Side-chain substitutions in an antibody Fv modelled against an EthD domain-containing protein

The target was an EthD domain-containing protein from Alphaproteobacteria, and the sequence used may represent a single domain of it.

Target sequence: MATAVLIVRARLTNMADRQQFDSWYSTEHLPNGVRLYHAQRAWRCWSRTNPLVHIALYEFASVEEADAILDSSALATQMADFDRVWGTGITRTREVVEVAEELYSPA

The binder was an antibody Fv of 230 residues, with these starting heavy and light chains: VH: QVQLVQSGAEVKKPGASVKVSCKASGYDFELYAIHWVRQAPGQGLEWMGNILLEDDEAKYAPRLQDRVTMTRDTSTSTVYMELSSLRSEDTAVYYCAREGSFSSLDYWGQGTTVTVSS VL: DVVMTQSPLSLPVTLGQPASISCKSSQSSVHKYEDPYFHWFQQRPGQSPRRLIYKVSTRASGVPDRFSGSGSGTDFTLKISRVEAEDVGVYYCMQVLNKRLTFGQGTRLEIK

Predicted structure:
């Protein structure tokens, strides 16, 4: 079954905001996203090469489900929640990717 | 500890240019933007512009845009502000200040007095 | 352009008494998402400004708890519960909108 992932990338404007962003995303924004998007799972990362870059990933069973998020009221709700806390100071980009291959290390 | 140390006082004639430096220390220079703010004698604070963290252009206050240039040198952790075509009303103390949480200015330099007189 | 209007511009206060400074922004329509981009600065005589309160109500490190900030939308307030001699100086509000910083004109606090 081909899965898909919605990738949400945010770039902070300075490191002073990272601790608040990290805590808020963990306790509120990611959990709300999983619930509202009906994602199978989600995880989030800080870039090792640019510590101002945060990436959230939401997994779906199909490309159709992931694409549907891009025009959904669920996305509008998450965008409003983000804007409520961070205003216009932090930009985000979104991309849906289709999983072309998934491999696991042998046990 | 965070420090912003600016270059010394300048006396200039109308029509000249001035370049003020601001050397940062005590933090990762590339992860915080620096703004310039000036204060004419007996007046309030006026934002002049800032240097963005990426290769993007600096952002300037519209009324200064045609006369101000801001640059930075990552190798020396220094930012520069150059103001050209100086006028007597450009007489002011020029501050650099580091951008912190929600674009608040959390650390300030000591200020550089620029005097423009004929 | 955003205009930040402070009142009063001059504030003589008796030592130990409260003080209150108002700041009003000319921009109203997007302020619910921009409230945390509102800050207060203190400039003591002969010194550089320092951050006093940021995100409306968060005290900067080293700022005594007698300072507090509040407000939303276009109306913001800085309060000092008991003015001390070291509080003499000029207080500036500042708002960030569209990546631009706009300062109020300043309020000069003096001990009478």
């Amino acid at each position: 079954m081909a899965t898909a992932v919605l990738i949400v990338r945010a770039r902070l404007t300075n490191m002073a905001d990272r601790q608040q962003f990290d805590s808020w995303y963990s306790t509120e924004h990611l959990p709300n996203g999983v619930r509202l998007y009906h994602a199978q799972r989600a995880w989030r990362c800080w870039s090792r090469t640019n510590p101002l870059v945060h990436i959230a990933l939401y997994e779906f069973a199909s490309v159709e489900e992931a694409d549907a998020i891009l025009d959904s009221s669920a996305l509008a709700t998450q965008m409003a929640d983000f804007d409520r806390v961070w205003g216009t100071g932090i930009t985000r980009t979104r991309e849906v990717v289709e999983v072309a291959e998934e491999l696991y290390s042998p046990a | 500890q965070v420090q912003l140390v600016q270059s010394g006082a300048e006396v200039k004639k109308p029509g000249a240019s001035v370049k003020v430096s601001c050397k940062a220390s005590g933090y990762d220079f590339e992860l915080y933007a620096i703004h310039w703010v000036r204060q004419a004698p007996g007046q309030g604070l006026e934002w002049m512009g800032n240097i963005l963290l990426e290769d993007d252009e600096a952002k300037y206050a519209p009324r200064l845009q045609d006369r101000v240039t801001m640059t930075r040198d990552t190798s020396t952790s220094t930012v520069y502000m150059e103001l050209s075509s100086l006028r007597s009303e450009d007489t002011a103390v020029y501050y650099c200040a580091r951008e912190g949480s929600f674009s608040s200015l959390d650390y300030w330099g000591q200020g550089t007095t620029v005097t423009v007189s004929s | 352009d955003v205009v930040m209007t402070q009142s009063p511009l001059s504030l003589p206060v008796t030592l130990g008494q409260p003080a209150s400074i108002s700041c009003k922004s000319s921009q109203s329509s997007v302020h619910k998402y921009e409230d945390p981009y509102f800050h207060w600065f203190q400039q003591r005589p002969g010194q550089s400004p320092r951050r006093l309160i940021y995100k409306v109500s968060t005290r900067a490190s080293g700022v005594p708890d007698r300072f507090s900030g509040s407000g939303s939308g276009t109306d913001f307030t800085l309060k000092i519960s008991r003015v001390e001699a070291e509080d003499v100086g000029v207080y500036y509000c500042m708002q960030v909108l569209n990546k631009r910083l706009t300062f109020g004109q300043g309020t000069r606090l003096e001990i009478k």

Numbering ran sequentially along each chain and followed no antibody scheme. The site on the target included a stretch passing from strand residue Arg11 through a loop into the helix at Met15, together with the loop around Pro51 and the helix end and loop around Trp86. All structures and binding outcomes described here were computed predictions, and none was measured experimentally.

In the starting model, heavy Leu31 and Tyr32 lay against target Met15, while heavy CDR3 formed hydrogen bonds with target Asn14 and Asp17. The light chain met target Gln20 and the region around Trp86. Each mutant was built from and compared with the incumbent, meaning the best design up to that point.

1. The essential point about changing light proline 36 to arginine was that it strengthened the predicted interaction. In CDR1, the proline had grazed target Val85, and the arginine only brushed target Gln20. The larger changes lay elsewhere: heavy Ala33 gained a backbone-to-backbone hydrogen bond with target Thr13, and heavy Glu99 gained a hydrogen bond to that threonine and contact with target Asn14. Heavy Tyr32 and Glu54 lost contact with target Ala16 and Arg11, respectively. Removing proline's backbone constraint may have let the Fv settle differently. This mutant became the incumbent.

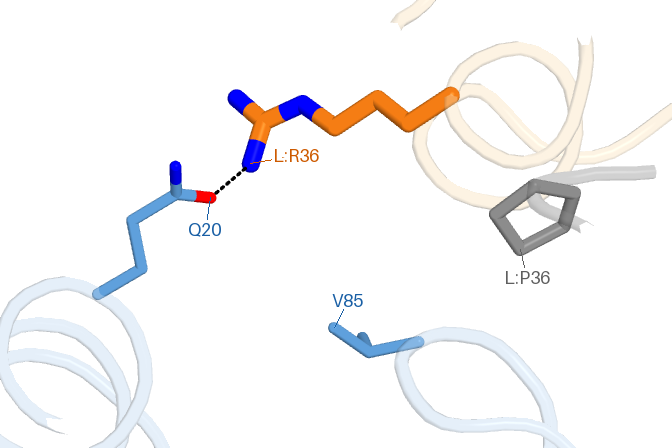
Light proline 36 to arginine, with the old side chain in gray, the new one in orange, and target Gln20 and Val85 in blue. Here and below, any dashes link polar atoms that lie close in one sampled model; some don't hold up in repeat predictions, and the text doesn't count them.

2. When heavy tyrosine 32 to tryptophan and heavy phenylalanine 102 to isoleucine were introduced together, predicted affinity fell. The tryptophan still lay against target Asn14 and Met15 and also reached Ala16. The isoleucine preserved the backbone hydrogen bond to target Asp17 and the contact with Trp86. Light Tyr37 gained a hydrogen bond to the backbone of target Gly87, but heavy Glu99 no longer rested against target Asn14. Either new shape could have impaired the fit, and neither was retained.

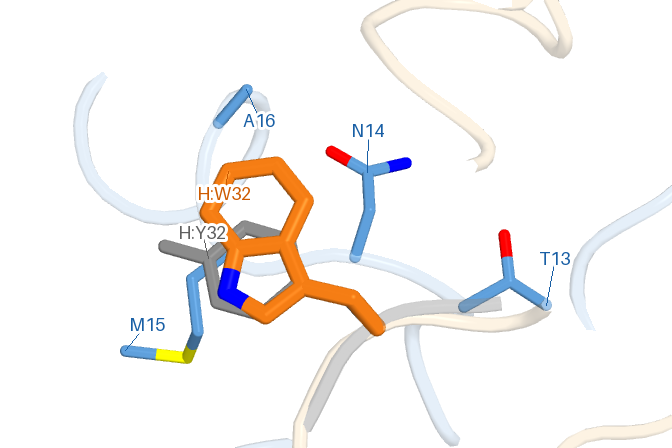
Heavy tyrosine 32 to tryptophan, with target Thr13, Asn14, Met15 and Ala16.

3. Given heavy tyrosine 32 to phenylalanine, light arginine 36 to lysine and light tyrosine 37 to arginine, the binder was expected to bind far worse. The complex could not be modelled reliably, so the new contacts were unknown. Light Tyr37 had leaned on target Trp86 and hydrogen-bonded to its backbone, and a flexible cation there was chemically the most drastic change, although its effect was not isolated. The incumbent stood.

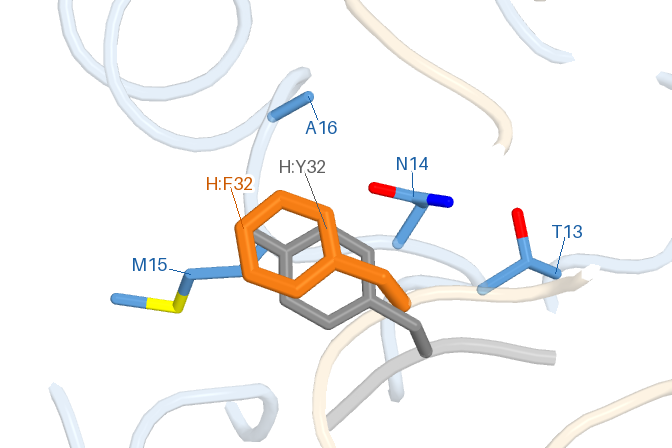
Heavy tyrosine 32 to phenylalanine, beside target residues Thr13 to Ala16.

4. The predicted consequence of heavy glutamate 99 to alanine was greatly weakened binding. This CDR3 glutamate had formed hydrogen bonds with target Thr13 and Asn14, which a methyl side chain cannot supply, and no dependable binding arrangement emerged without it. Because the substitution was made alone, it pointed directly to the importance of this side chain, probably as a polar anchor on the target loop. The glutamate was kept.

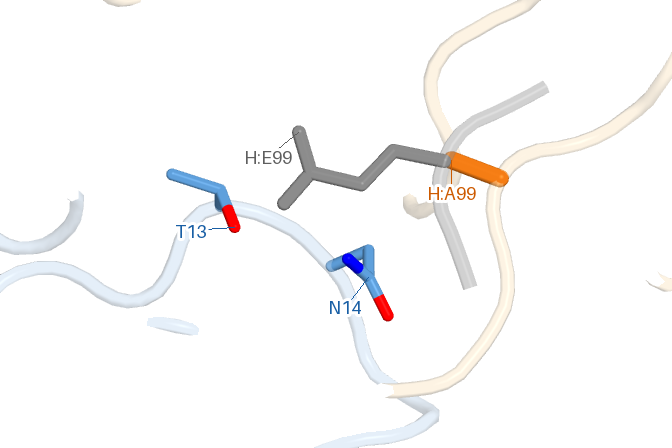
Heavy glutamate 99 to alanine, with target Thr13 and Asn14.

5. What heavy aspartate 56 to glycine and light aspartate 35 to leucine produced was tighter predicted binding. Neither position, in heavy CDR2 and light CDR1 respectively, touched the target consistently before or after. Heavy Glu54, however, gained a salt bridge with target Arg11 and both hydrogen-bonded to and packed against target Asn50. A nearby glycine may have freed the loop to present this carboxylate, but the two substitutions were not tested apart. Both were carried forward.

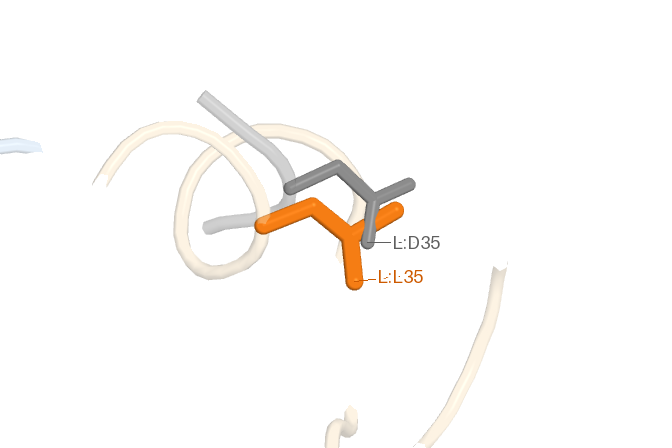
Light aspartate 35 to leucine, with no target residue near enough to be drawn.

6. For heavy tyrosine 32 to arginine, heavy serine 101 to glycine and light tyrosine 37 to arginine, the computed verdict was binding far weaker than the incumbent's. The substitutions removed the rings that had met target Asn14, Met15 and Trp86, along with the serine that had hydrogen-bonded to target Asp17. No trustworthy complex was obtained, and the loss could not be apportioned among them. The mutant was discarded.

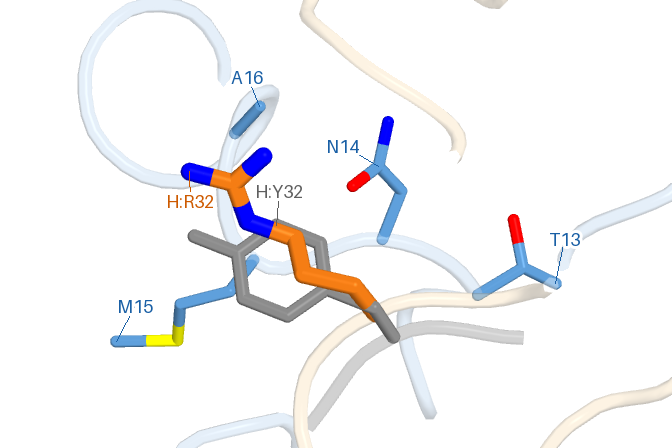
Heavy tyrosine 32 to arginine, beside target residues Thr13 to Ala16.

7. The point to note about light histidine 31 to isoleucine was that it left the predicted interaction about the same. The histidine had rested on target Arg84, whereas the isoleucine found no lasting partner. Light Lys99 meanwhile gained a hydrogen bond to target Thr91, so the lost contact was probably either minor or compensated. The incumbent was retained.

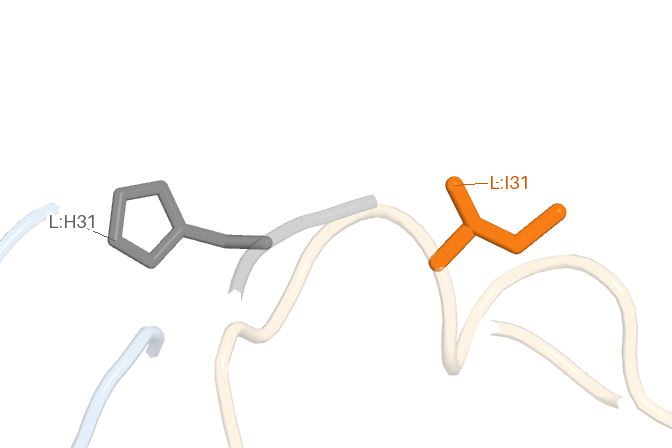
Light histidine 31 to isoleucine, with the old binder superposed on the new pose and no target residue close enough to draw.

8. When heavy glutamate 30 was changed to leucine, predicted affinity roughly held. Both side chains only skimmed target Leu52, which suggested that this CDR1 position was too peripheral for a hydrophobic residue to help. Heavy Glu54 lost its packing against target Asn50 at no evident cost. The substitution was not adopted.

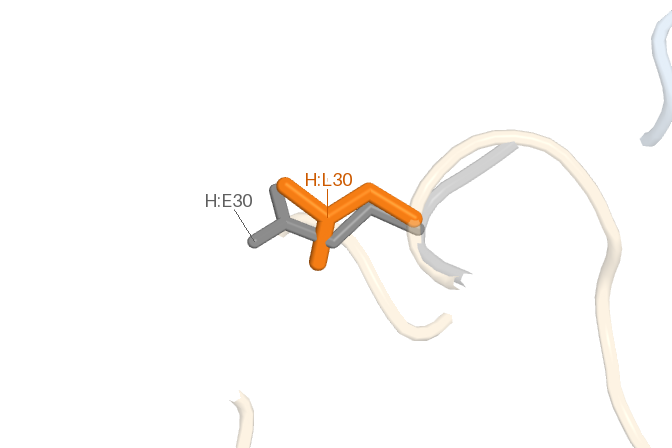
Heavy glutamate 30 to leucine, with no target residue within drawing distance.

9. With heavy leucine 53 to proline, heavy glutamate 54 to aspartate and light arginine 36 to phenylalanine, the binder was expected to bind better. The shorter acid kept the salt bridge to target Arg11 and the hydrogen bond to Asn50, while its packing shifted from target Asn50 to target Leu52. Heavy position 53 still made no consistent contact, and light Phe36 merely grazed target Gln20. Light Tyr33 gained packing against target Trp24 and a hydrogen bond to Glu28, although heavy Glu99 came close to the like charge of target Asp17. The proline and phenylalanine may have shaped their loops, but credit belonged to the set, which became the incumbent.

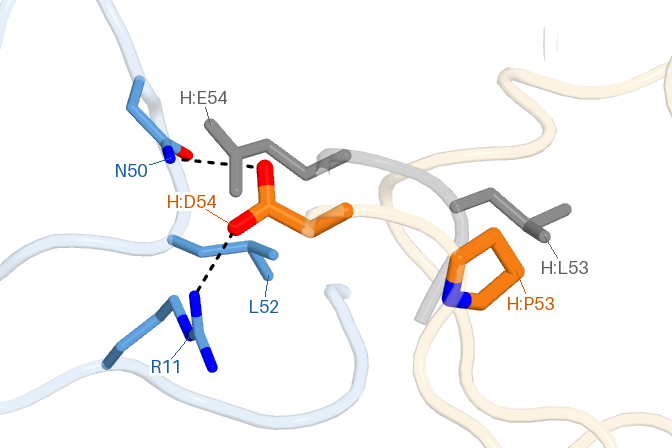
Heavy glutamate 54 to aspartate and heavy leucine 53 to proline, with target Arg11, Asn50 and Leu52.

10. The computed consequence of heavy glutamate 99 to aspartate was weakened binding. The aspartate still hydrogen-bonded to target Thr13 and Asn14, and it avoided the close approach to Asp17. Contact with target Leu52 passed from heavy Asp54 to heavy Leu52. These contacts did not readily explain the decline, though a side chain shorter by one methylene may have made the same bonds with poorer geometry. The glutamate stayed.

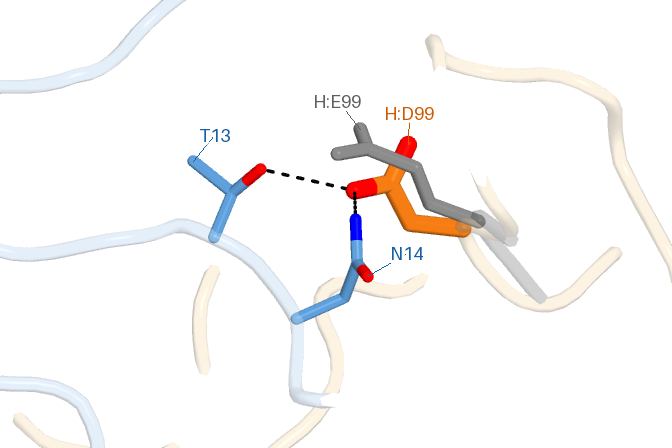
Heavy glutamate 99 to aspartate, with target Thr13 and Asn14.

11. What heavy tyrosine 32 to tryptophan and light glutamate 34 to arginine yielded was weaker predicted binding. The tryptophan again added contact with target Ala16. Light position 34 remained against target Arg84, but now brought a positive charge to it. Light Tyr33 lost its hydrogen bond to target Glu28, and the hydrogen bond from light Tyr37 moved from the backbone of target Val85 to that of Trp86. Repulsion, the bulkier ring or both may have been responsible, and the incumbent was unchanged.

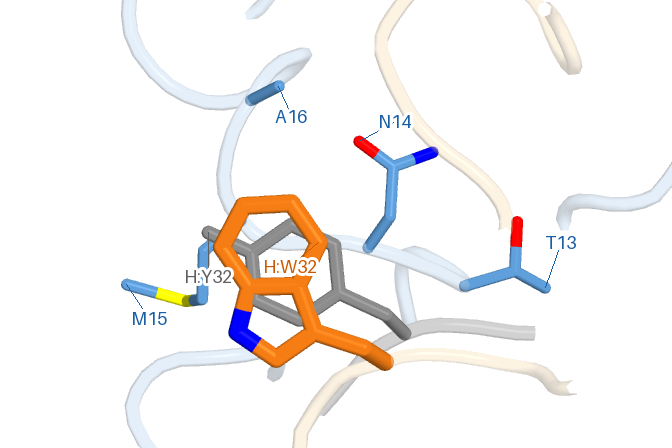
Heavy tyrosine 32 to tryptophan, beside target residues Thr13 to Ala16.

12. For heavy serine 101 to glutamine, the prediction was binding about level with the incumbent's. The serine's hydrogen bond to target Asp17 gave way to packing against target Ala16 and a hydrogen bond to its backbone. One polar contact apparently compensated for another, and the serine was retained.

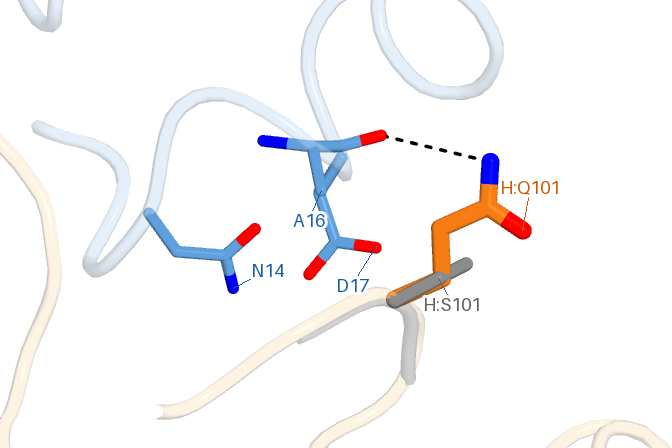
Heavy serine 101 to glutamine, with target Asn14, Ala16 and Asp17.

13. The main finding for heavy tyrosine 32 to threonine with heavy serine 103 to histidine was a greatly weakened predicted interaction. Where the tyrosine had packed against target Asn14 and Met15, the small threonine made only glancing contact. The histidine, like the serine, scarcely reached target Thr88, and it also brushed Thr13. Heavy Asp54 lost contact with target Leu52, and light Tyr33 lost its bond to target Glu28. Removal of the ring was a plausible cause, although the histidine could have contributed. Neither substitution was kept.

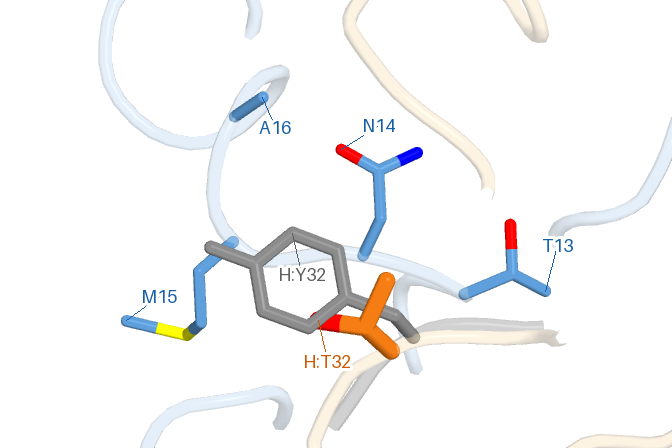
Heavy tyrosine 32 to threonine, with target Thr13, Asn14, Met15 and Ala16.

14. When heavy leucine 31 to methionine, heavy aspartate 54 to methionine and light histidine 31 to tyrosine were combined, modelled affinity fell. Heavy Met31 reproduced the leucine's contacts with target Met15, Pro51 and Leu52, and light Tyr31 stayed against target Arg84. Heavy Met54 touched target Arg11 and Asn50 but lacked the former salt bridge and hydrogen bond. That loss offered the simplest explanation, though light Tyr33 also lost its bond to target Glu28. The incumbent stood.

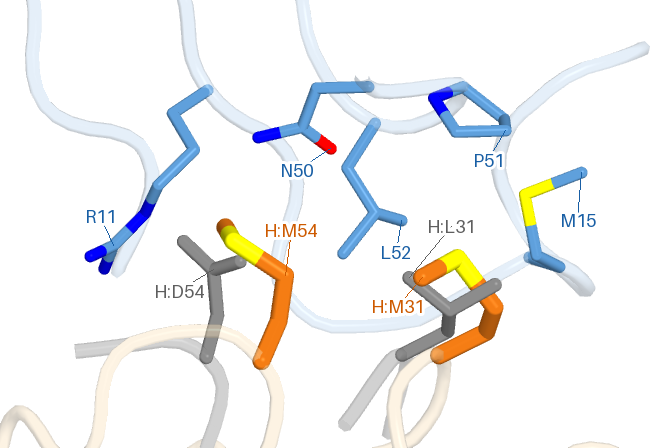
Heavy leucine 31 to methionine and heavy aspartate 54 to methionine, with target Arg11, Met15, Asn50, Pro51 and Leu52.

15. Given heavy leucine 52 to isoleucine, heavy lysine 59 to leucine and heavy glutamate 99 to asparagine, the binder was predicted to bind far worse. The isoleucine kept contact with target Thr13 but not Arg11, and heavy position 59 lost a marginal contact with target Gly89. The asparagine bonded to target Asn14 but not Thr13. Also lost were the backbone bond from heavy Ala33 to target Thr13 and the salt bridge from heavy Glu57 to target Arg11. The result agreed with the other replacements of heavy Glu99 without isolating this one, and the mutant was set aside.

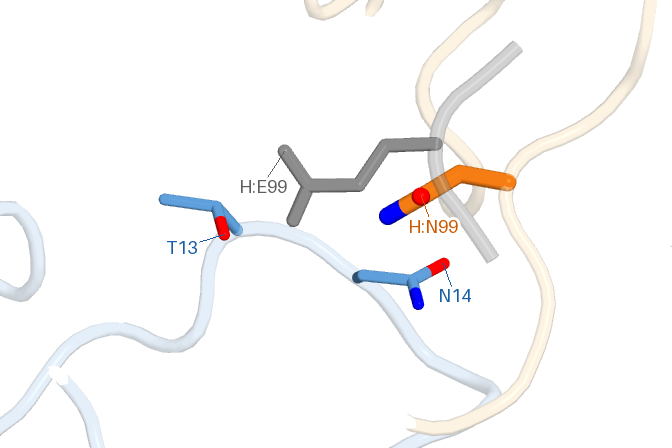
Heavy glutamate 99 to asparagine, with target Thr13 and Asn14.

16. The predicted consequence of light glutamate 34 to glycine and light valine 56 to glycine was essentially preserved binding. The first removed a contact with target Arg84, and the second lay at a CDR2 position with no persistent contact in either form. An acid beside that arginine therefore seemed dispensable. The incumbent remained in place.

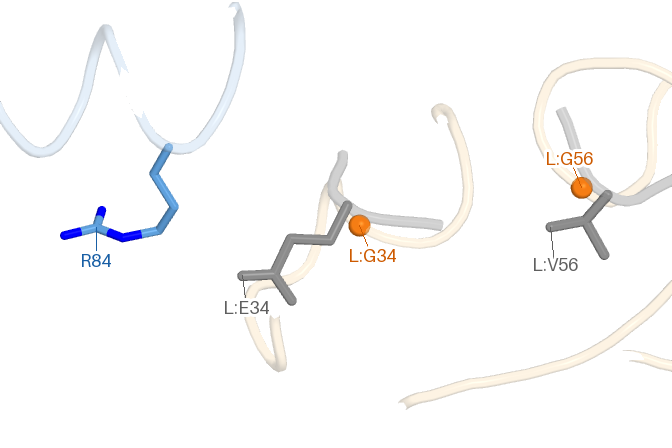
Light glutamate 34 to glycine and light valine 56 to glycine, with target Arg84.

The best design overall was mutant 9, which had a confidently modelled interface and was predicted to bind far better than the start. It carried heavy leucine 53 to proline, glutamate 54 to aspartate and aspartate 56 to glycine, together with light aspartate 35 to leucine and proline 36 to phenylalanine.

Final sequences: VH: QVQLVQSGAEVKKPGASVKVSCKASGYDFELYAIHWVRQAPGQGLEWMGNILPDDGEAKYAPRLQDRVTMTRDTSTSTVYMELSSLRSEDTAVYYCAREGSFSSLDYWGQGTTVTVSS VL: DVVMTQSPLSLPVTLGQPASISCKSSQSSVHKYELFYFHWFQQRPGQSPRRLIYKVSTRASGVPDRFSGSGSGTDFTLKISRVEAEDVGVYYCMQVLNKRLTFGQGTRLEIK

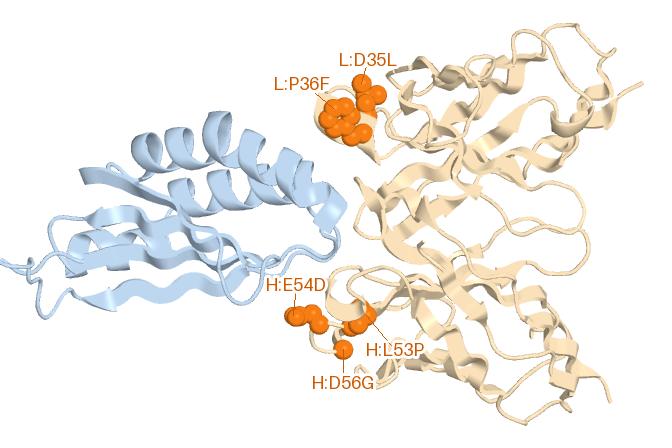
The final complex, with the target in pale blue, the binder in pale orange and the side chains that differ from the start as orange spheres.

Taken together, the predictions favored a binder that held the target segment from Thr13 to Asp17 by hydrogen bonds and close packing. The clearest preference was for glutamate at heavy 99, where even aspartate fell short. Tyrosine appeared best at heavy 32, although it was never varied alone. Heavy Leu31, Ala33, Gly100 and Phe102 supplied backbone hydrogen bonds, with the leucine and phenylalanine adding hydrophobic packing, and heavy 101 accepted either serine or glutamine. The favored design met target Arg11 with acids at heavy 54, 55 and 57, and placed light Tyr33 against target Trp24 and Glu28 and light Tyr37 against target Val85. Heavy 30 and light 31 tolerated change, and every improved mutant included a substitution with little or no direct contact, perhaps acting through loop shape. The predictions argued against shortening heavy Glu99. Less certainly, because the substitutions came in combination, they also disfavored replacing heavy Tyr32, removing the charge at heavy 54, and placing arginine at light 34 or 37.